Fitting an antibody Fv to a Facklamia eL8/eL30-family protein

A surface that mixes charged side chains, exposed backbone and hydrophobic helix faces poses an awkward problem: a binder has to cover the greasy parts while compensating every polar group it takes out of water. This site, on a ribosomal protein eL8/eL30/eS12/Gadd45 domain-containing protein from Facklamia, had all three features. The structures and binding effects described here were all model predictions, and experiments might show something different.

Target sequence: MITKQKALNMLGLAQRASFLVSGDEQVEKSIKAGKVQLIVLAHDLSQNTQDRYERFAKQHHIELDQSFSREEISQALGKSRAICGLLNQGMAEKFLSYTIGEDDQMK

Starting Fv: VH: EVQLVESGGGLVQPGGSLRLSCAASGFSIRISTMSWVRQAPGKGLEWVASIYPHYGETDYADSVKGRFTISADTSKNTAYLQMNSLRAEDTAVYYCARGFVQKLYFELWGQGTLVTVSS VL: DIQMTQSPSSLSASVGDRVTITCRASQDIDNLLAWYQQKPGKAPKLLIYSASNLQSGVPSRFSGSGSGTDFTLTISSLQPEDFATYYCQQSYDLPLTFGQGTKVEIK

Backbone model:
């Protein structure tokens, strides 16, 4: 539970540091520009939306994290959002250390 | 400190074997594409093999398929290249390189380890 | 396999010169191209990723452009520490392939 909240806190930090983009248009633009290090996509979206971003992420060799709901992402960012992209590798790496480690595995 | 350190290079006869190691610090190789890239003396760069340990995916250049095996031990944060049936044309400096998660460009490189295959 | 062809193979330039190196891919690779600098006896160092994005810590005199098949690395005002060999690399698909290199020498 604490590690989940730490990951969500990283989204807020990245946004304040201008290392985060959010919303479909800005994330897609940043992916096409090659600036996105990690996509954070809500797990409770329509299948069509999920399929679209999964294909887009694969084409651009970008990791996709779906650990959180739309509500959780929105609360972390302080606005209604189902998707965001992290632009800084260090912050994306820290975020993944909280979400990918099974049962809090950090190396 | 974020770094990669290769080891295990040396002089070996044709047909011989070597195992290279790439020890990583400051990040997890589980969420990295770890690659070996080699450079023959006075020549350019050639990709050899990659592993993404999180999914267990491996890929090899045609020139080394069946002879080389890339592997990772995430508990030791170390990637390996087992090189069998070595040939003179395998002589090169072998670099370990990291791509962030699934990225296929390398923002971090080790210092390289020299492999010489000679009679 | 995607072939990467660099031009020129070598060049001589003076400190302060504008240097341009080109790289051509044998097929459309979108913007998935990286540039590296390598000095003798050292590992390559990433300069540019996704054709035009400057890696952290790389001086702003380095810039990249292009998409599709034709790409350019530009050094706006050559410095003494920029004498090196430069490689392009397509990051689009496996097997990963590099250009043959461009050696930049002092005039």
């Amino acid at each position: 539970m604490i590690t989940k909240q730490k990951a969500l806190n990283m989204l807020g930090l990245a946004q304040r540091a201008s290392f985060l983009v959010s919303g479909d248009e800005q994330v897609e633009k940043s992916i096409k520009a090659g600036k996105v290090q990690l996509i954070v996509l809500a797990h409770d979206l329509s299948q069509n939306t999920q399929d679209r971003y999964e294909r887009f992420a694969k084409q651009h060799h970008i990791e996709l994290d779906q650990s959180f709901s739309r509500e959780e992402i929105s609360q972390a960012l302080g606005k209604s959002r189902a998707i965001c992209g992290l632009l800084n590798q260090g912050m994306a790496e820290k975020f993944l250390s909280y979400t990918i480690g099974e049962d809090d595995q950090m190396k | 400190e974020v770094q990669l350190v290769e080891s295990g290079g040396g002089l070996v006869q044709p047909g011989g074997s070597l195992r290279l190691s790439c020890a990583a610090s400051g990040f997890s190789i589980r969420i990295s594409t770890m690659s070996w890239v080699r450079q023959a003396p006075g020549k350019g760069l050639e990709w050899v093999a990659s592993i993404y340990p999180h999914y267990g995916e491996t890929d090899y250049a045609d020139s080394v398929k069946g002879r080389f095996t890339i592997s990772a031990d995430t508990s030791k944060n170390t990637a390996y290249l087992q090189m069998n049936s070595l040939r003179a044309e395998d002589t090169a400096v072998y670099y370990c390189a990291r791509g962030f998660v699934q990225k296929l460009y390398f923002e971090l490189w080790g210092q390289g380890t020299l492999v010489t295959v000679s009679s | 396999d995607i072939q990467m062809t660099q031009s020129p193979s070598s060049l001589s330039a003076s400190v302060g010169d504008r240097v341009t190196i080109t790289c051509r891919a044998s097929q459309d690779i979108d913007n998935l191209l990286a540039w590296y600098q390598q000095k003798p006896g050292k590992a390559p160092k990433l300069l540019i990723y996704s054709a035009s994005n400057l890696q952290s810590g790389v001086p702003s005199r380095f810039s990249g452009s292009g998409s599709g098949t034709d790409f350019t690395l530009t050094i706006s005002s050559l410095q003494p520490e920029d004498f090196a060999t430069y490689y392009c690399q397509q990051s689009y698909d496996l097997p990963l392939t590099f250009g043959q290199g461009t050696k930049v020498e002092i005039k």

Numbering is sequential along each chain. Binder residues carry VH or VL, and residues without a prefix belong to the target.

In the starting model, CDR-H3 lay across the target's helices and loops, CDR-H2 reached Glu63 and Ile100, and VL met the Lys32 to Lys35 stretch and His61. This design was the first running best.

The VH p.Tyr105Ser variant looked like a far worse binder than the running best in the prediction. The CDR-H3 tyrosine had only grazed Gln37, yet with serine the complex could not be modelled reliably. So slight a contact did not explain the loss; the ring may have been supporting its own loop.

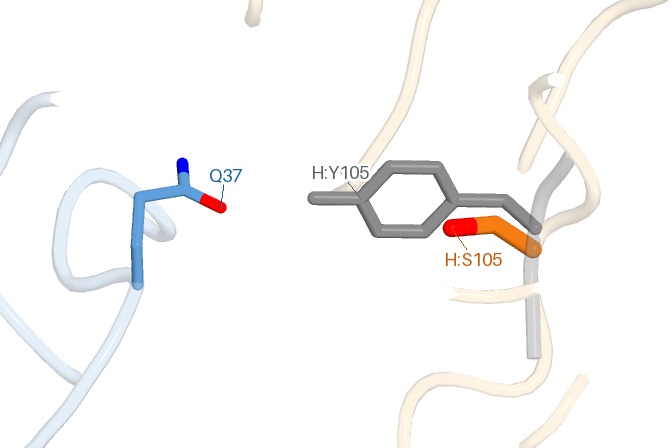
VH p.Tyr105Ser near Gln37, with the old side chain in gray, the new one in orange and the target in blue. In every panel, a dashed line is a polar contact in that particular model; the discussion ignores those that don't recur across predictions.

VH p.Glu107Phe was best thought of as a large downgrade to predicted binding. The glutamate, at the end of CDR-H3, had hydrogen-bonded to Gln89, and the variant found no convincing placement. A phenyl ring cannot supply that bond, and its bulk probably suited this polar spot poorly.

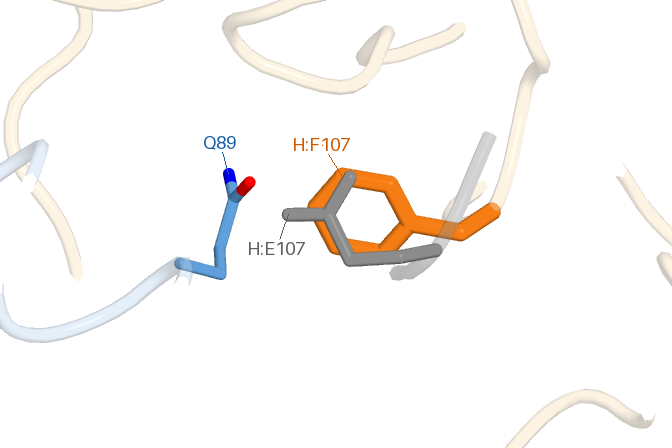
VH p.Glu107Phe beside Gln89.

Following VH p.Phe27His, the target was expected to be bound about as well as by the running best. Both rings at this CDR-H1 position merely brushed Glu93, so there was apparently little to gain or lose. The phenylalanine stayed.

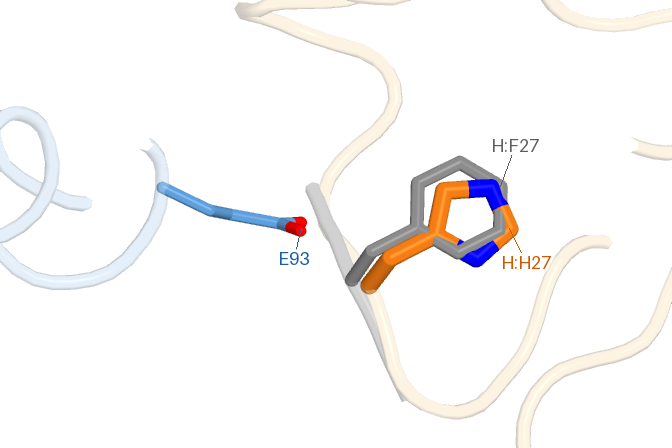
VH p.Phe27His near Glu93.

The computed effect of VL p.Asn53His on binding was strongly negative. The CDR-L2 asparagine had hydrogen-bonded to Lys35 and to the backbone of Ala33 and Gly34. Histidine kept the Ala33 bond, but only rested against Gly34 and lost Lys35. A compact amide presumably matched this turn in a way that the larger, rigid ring could not.

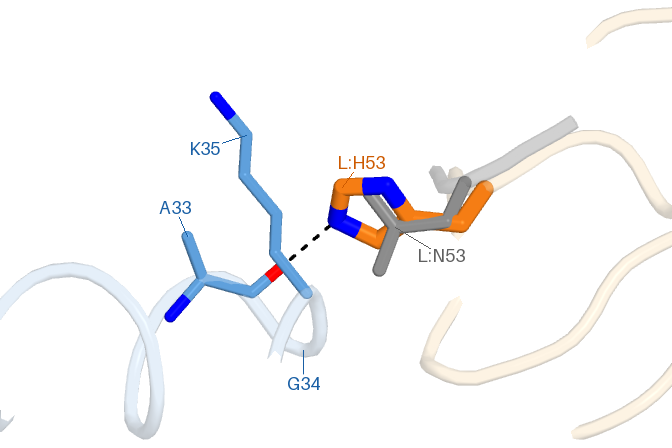
VL p.Asn53His with Ala33, Gly34 and Lys35.

VH p.Gln102Tyr was evaluated for its effect on binding, and the prediction was very unfavorable. In CDR-H3, the glutamine's hydrogen bond to Glu63 gave way to tyrosine packing against His61. That ring contact seemed a poor exchange for a donor well placed beside a carboxylate.

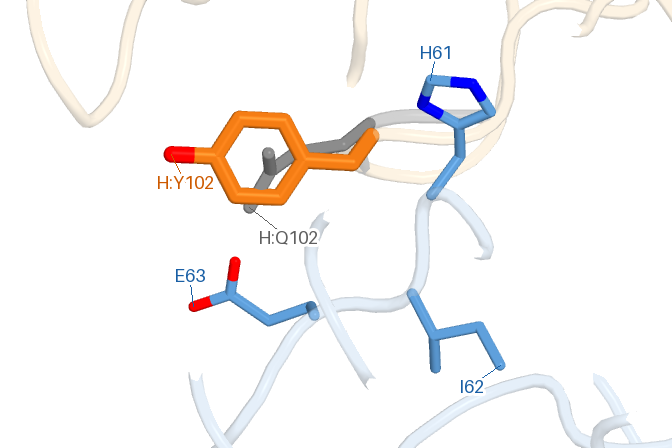
VH p.Gln102Tyr with His61, Ile62 and Glu63.

VL p.Leu32Glu, compared with the running best, produced much looser predicted binding. The CDR-L1 leucine had made only glancing contact with Gln59 and His61, and the variant had no trustworthy binding mode. The contacts offered little explanation, although partly burying a new charge could have been costly.

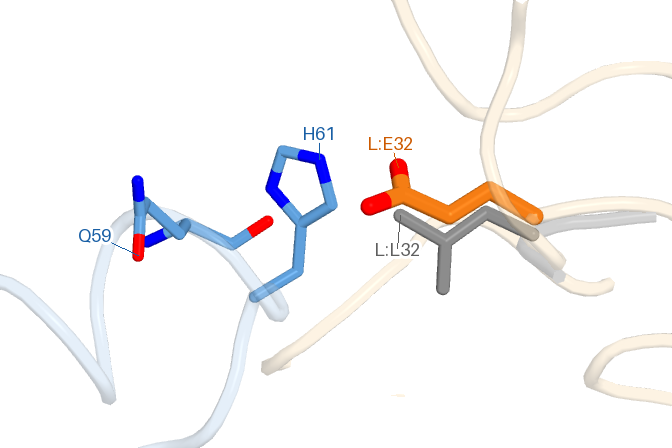
VL p.Leu32Glu laid onto the earlier design's pose, near Gln59 and His61.

The VH p.Tyr55Arg variant looked like a better binder than the running best in the model. The CDR-H2 tyrosine had hydrogen-bonded to Glu63, and arginine turned that contact into a salt bridge. The likely advantage was that guanidinium both donates hydrogen bonds and complements the acid's charge. This variant became the running best.

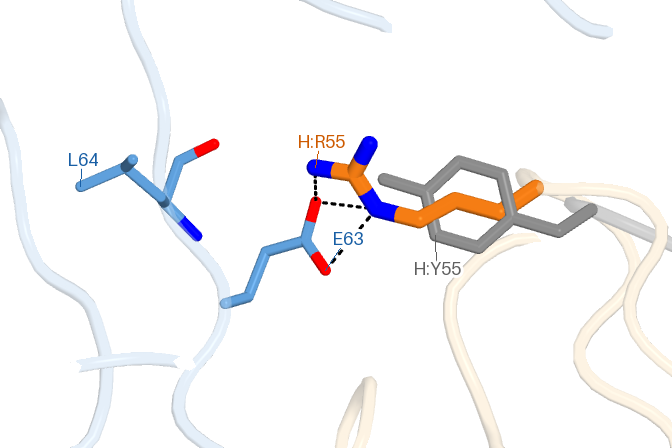
VH p.Tyr55Arg with Glu63 and Leu64.

VH p.Gln102Phe amounted to a large downgrade to modelled binding. It removed the CDR-H3 amide that bonded to Glu63, and no dependable complex emerged. Tyrosine had also fared badly here, which suggested that an aromatic ring, with or without a hydroxyl, could not stand in for the slimmer, flexible glutamine.

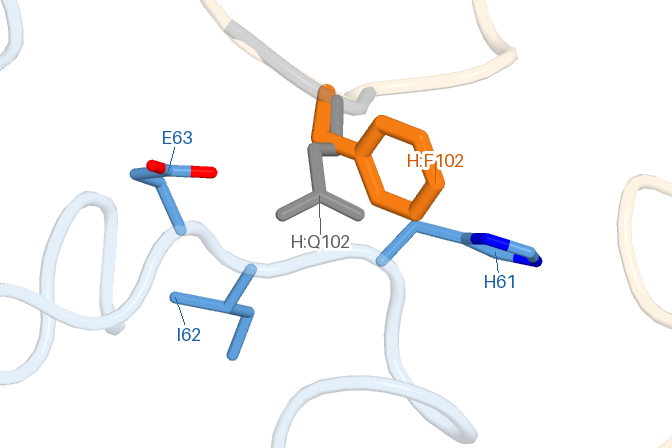
VH p.Gln102Phe with His61, Ile62 and Glu63.

Following VH p.His54Ile + VL p.Tyr92Phe, the target was predicted to be bound far worse than by the running best. The CDR-H2 histidine had lain against Ile100, and the CDR-L3 tyrosine had bonded through its own backbone to His61. Phenylalanine could in principle keep such a bond, and isoleucine could pack, but the modelled arrangement was too uncertain to read. Neither change could be singled out.

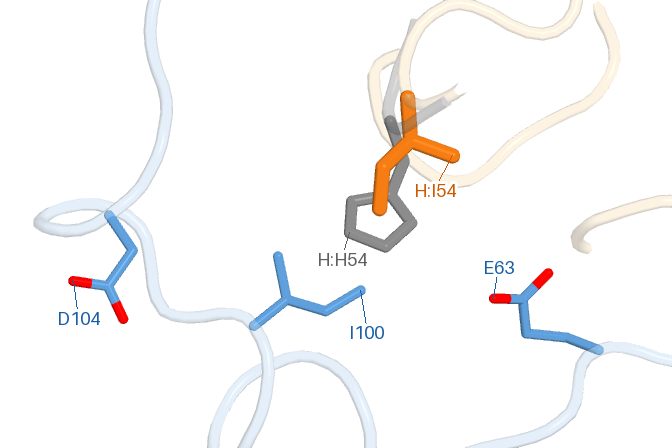
VH p.His54Ile with Glu63, Ile100 and Asp104.

The predicted effect of VH p.Lys103Arg on binding was roughly neutral. The CDR-H3 lysine had hydrogen-bonded to the Val36 backbone, whereas arginine bonded to Gln37 and Gln89, and VH Phe100 picked up contact with Leu96. One polar arrangement appeared to be worth about as much as the other, and the lysine was retained.

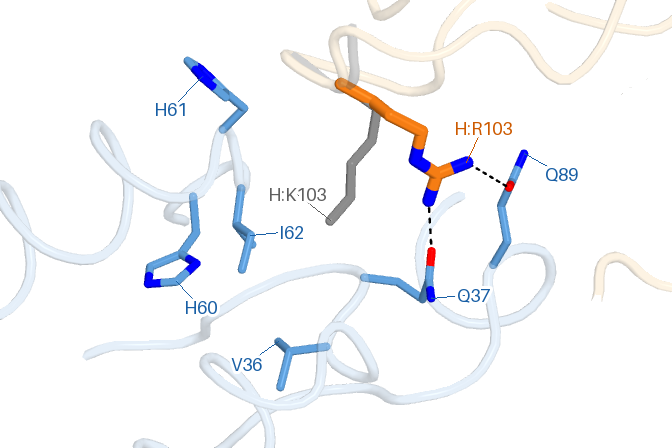
VH p.Lys103Arg with Val36, Gln37, His60, His61, Ile62 and Gln89.

VH p.Val101Met was assessed for binding, and the computed verdict was favorable. The CDR-H3 valine had packed against Glu63 alone; methionine kept that contact and reached Ala92, Glu93 and Leu96. Its long, flexible, nonpolar side chain plausibly covered helix surface beyond valine's reach. Elsewhere, VH Gln102 settled against Glu63, and VH Arg30 moved its salt bridge from Asp104 to Glu102. The methionine was carried forward alongside VH Arg55.

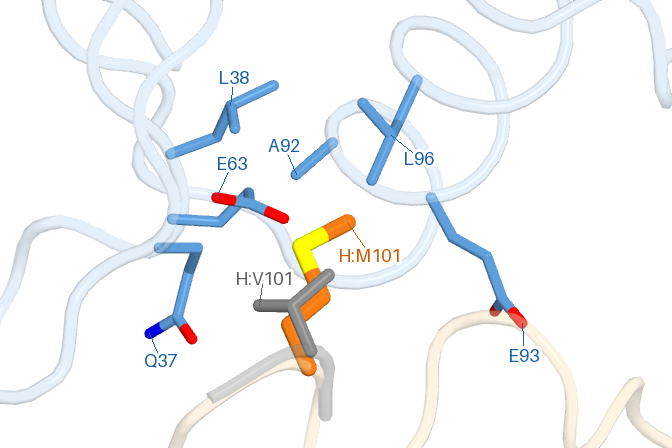
VH p.Val101Met with Gln37, Leu38, Glu63, Ala92, Glu93 and Leu96.

VH p.Arg30Leu + VH p.Lys103Pro, set against the running best, gave much looser binding in the prediction. The pair removed the CDR-H1 arginine, which had touched Ile100 and paired with Glu102, and the CDR-H3 lysine that bonded to the Val36 backbone. The Fv could no longer be placed with confidence. Proline may also have distorted its loop, but the two changes' effects could not be separated.

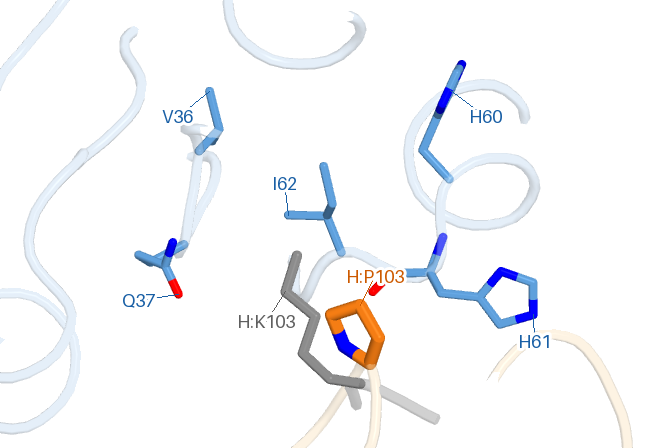
VH p.Lys103Pro with Val36, Gln37, His60, His61 and Ile62.

The VH p.Phe100Tyr + VL p.Leu32Tyr variant looked, as modelled, like a far worse binder than the running best. The CDR-H3 phenylalanine had nestled among Gln37, Gln89, Ala92 and Glu93, and tyrosine retained only Gln89. In CDR-L1, VL Tyr32 replaced the leucine's faint contacts with hydrogen bonds to His60 and the Gln59 backbone. VH Gln102 gained a bond to the Ile62 backbone, while the bonds from VH Glu107 to Gln89 and from VL Tyr92 to His61 disappeared. The new contacts apparently did not repay what was disturbed, though neither change was tested alone.

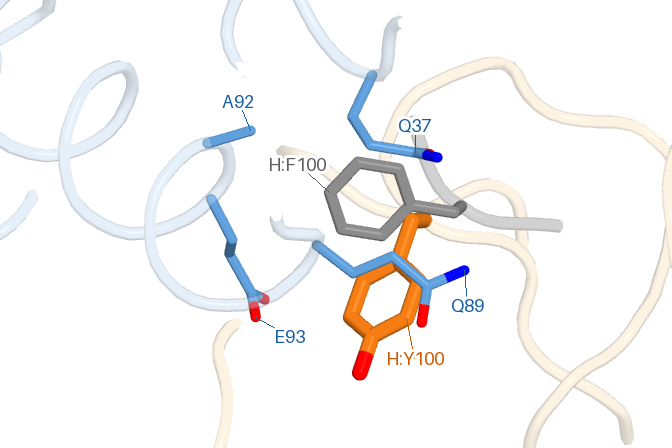
VH p.Phe100Tyr with Gln37, Gln89, Ala92 and Glu93.

VH p.His54Tyr + VH p.Glu107Gln could be regarded as an upgrade to predicted binding. In CDR-H2, tyrosine kept the histidine's contact with Ile100 and extended to Glu63. In CDR-H3, glutamine preserved the hydrogen bond to Gln89 while shedding a negative charge. Broader packing, less repulsion from the target's acidic residues, or both might have been responsible. Both changes entered the running best.

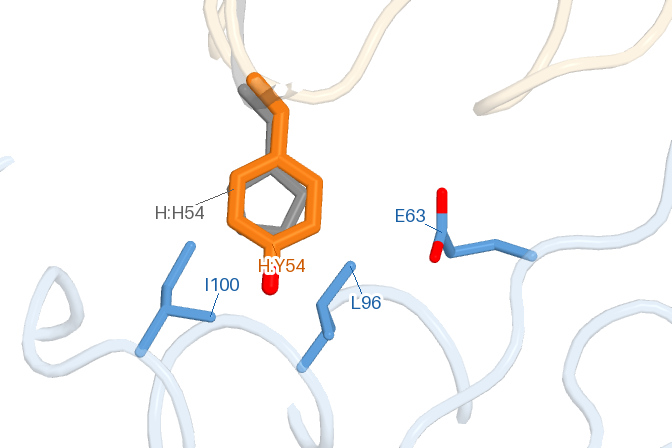
VH p.His54Tyr with Glu63, Leu96 and Ile100.

After VH p.Phe100Met, the target was expected to be bound far worse than by the running best. Methionine held on to Gln89 but gave up the ring's contacts with Gln37, Ala92 and Glu93. Hydrogen bonds were also lost from VH Arg55 to the Leu64 backbone, VH Gln102 to Glu63, and VL Asn53 to Lys35. Such widespread losses suggested that the flat, rigid ring helped seat the whole Fv.

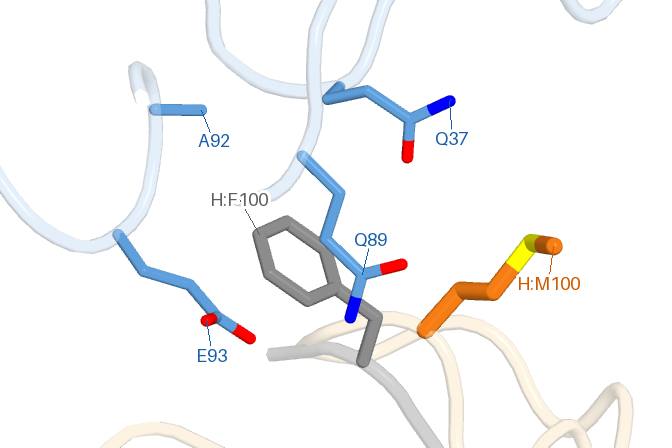
VH p.Phe100Met with Gln37, Gln89, Ala92 and Glu93.

The modelled effect of VH p.Arg30Lys + VH p.Arg98Gln on binding was about neutral. In CDR-H1, the arginine had by then been resting on Ile100, and lysine instead formed a salt bridge with Glu102. In CDR-H3, the salt bridge to Glu93 vanished, and the glutamine found no lasting partner. The gain and loss may have cancelled, or neither may have mattered much. The pair was not carried forward.

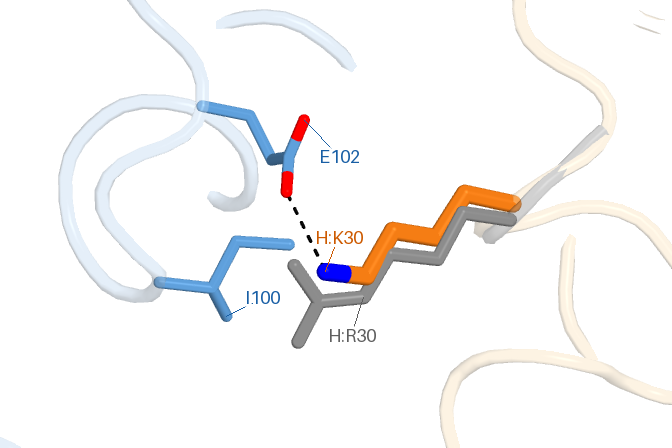
VH p.Arg30Lys with Ile100 and Glu102.

The best design overall carried VH p.His54Tyr + VH p.Tyr55Arg + VH p.Val101Met + VH p.Glu107Gln, with VL unchanged. It was predicted to bind far better than the starting Fv, and its interface was modelled with confidence.

Final Fv: VH: EVQLVESGGGLVQPGGSLRLSCAASGFSIRISTMSWVRQAPGKGLEWVASIYPYRGETDYADSVKGRFTISADTSKNTAYLQMNSLRAEDTAVYYCARGFMQKLYFQLWGQGTLVTVSS VL: DIQMTQSPSSLSASVGDRVTITCRASQDIDNLLAWYQQKPGKAPKLLIYSASNLQSGVPSRFSGSGSGTDFTLTISSLQPEDFATYYCQQSYDLPLTFGQGTKVEIK

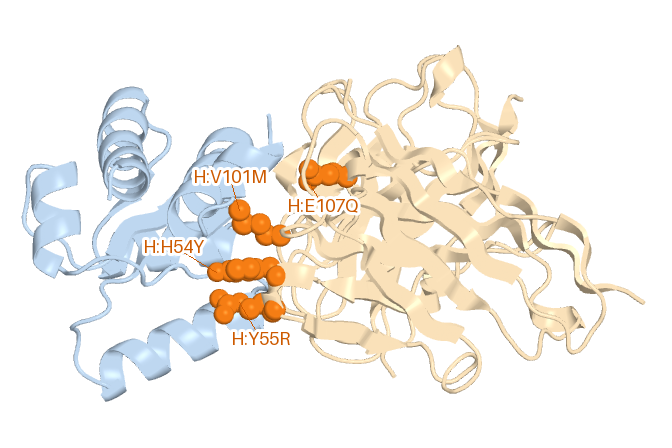
The whole final complex, with the target in pale blue, the binder in pale orange and the side chains that differ from the start as orange spheres.

Taken together, the predictions favored a binder that surrounded Glu63 with donors and a positive charge: VH Tyr52 and VH Gln102 for hydrogen bonds, and VH Arg55 for the salt bridge. Against the helix running from Gln89 to Ile100, they favored a phenyl ring at VH position 100 and a long nonpolar side chain such as methionine at VH position 101. Tyrosine at VH position 54, covering Ile100, and a neutral amide at VH position 107, bonding to Gln89, were favored as a pair. The turn from Ala33 to Lys35 was better served by the small amide of VL Asn53 than by histidine.

There was some latitude for histidine at VH position 27, arginine at VH position 103, and the combination of VH Lys30 with VH Gln98. The predictions argued against aromatic rings at VH positions 102 and 107, methionine in place of VH Phe100, serine in place of VH Tyr105, and an acid in place of VL Leu32, even though those last two residues scarcely met the target. VH Ile54, VH Pro103 and VH Tyr100 remained suspect, along with their companion changes, having been seen only in unfavorable pairs. What fared best in the models was keeping a residue's existing target partner while improving the charge match or extending the packing around it.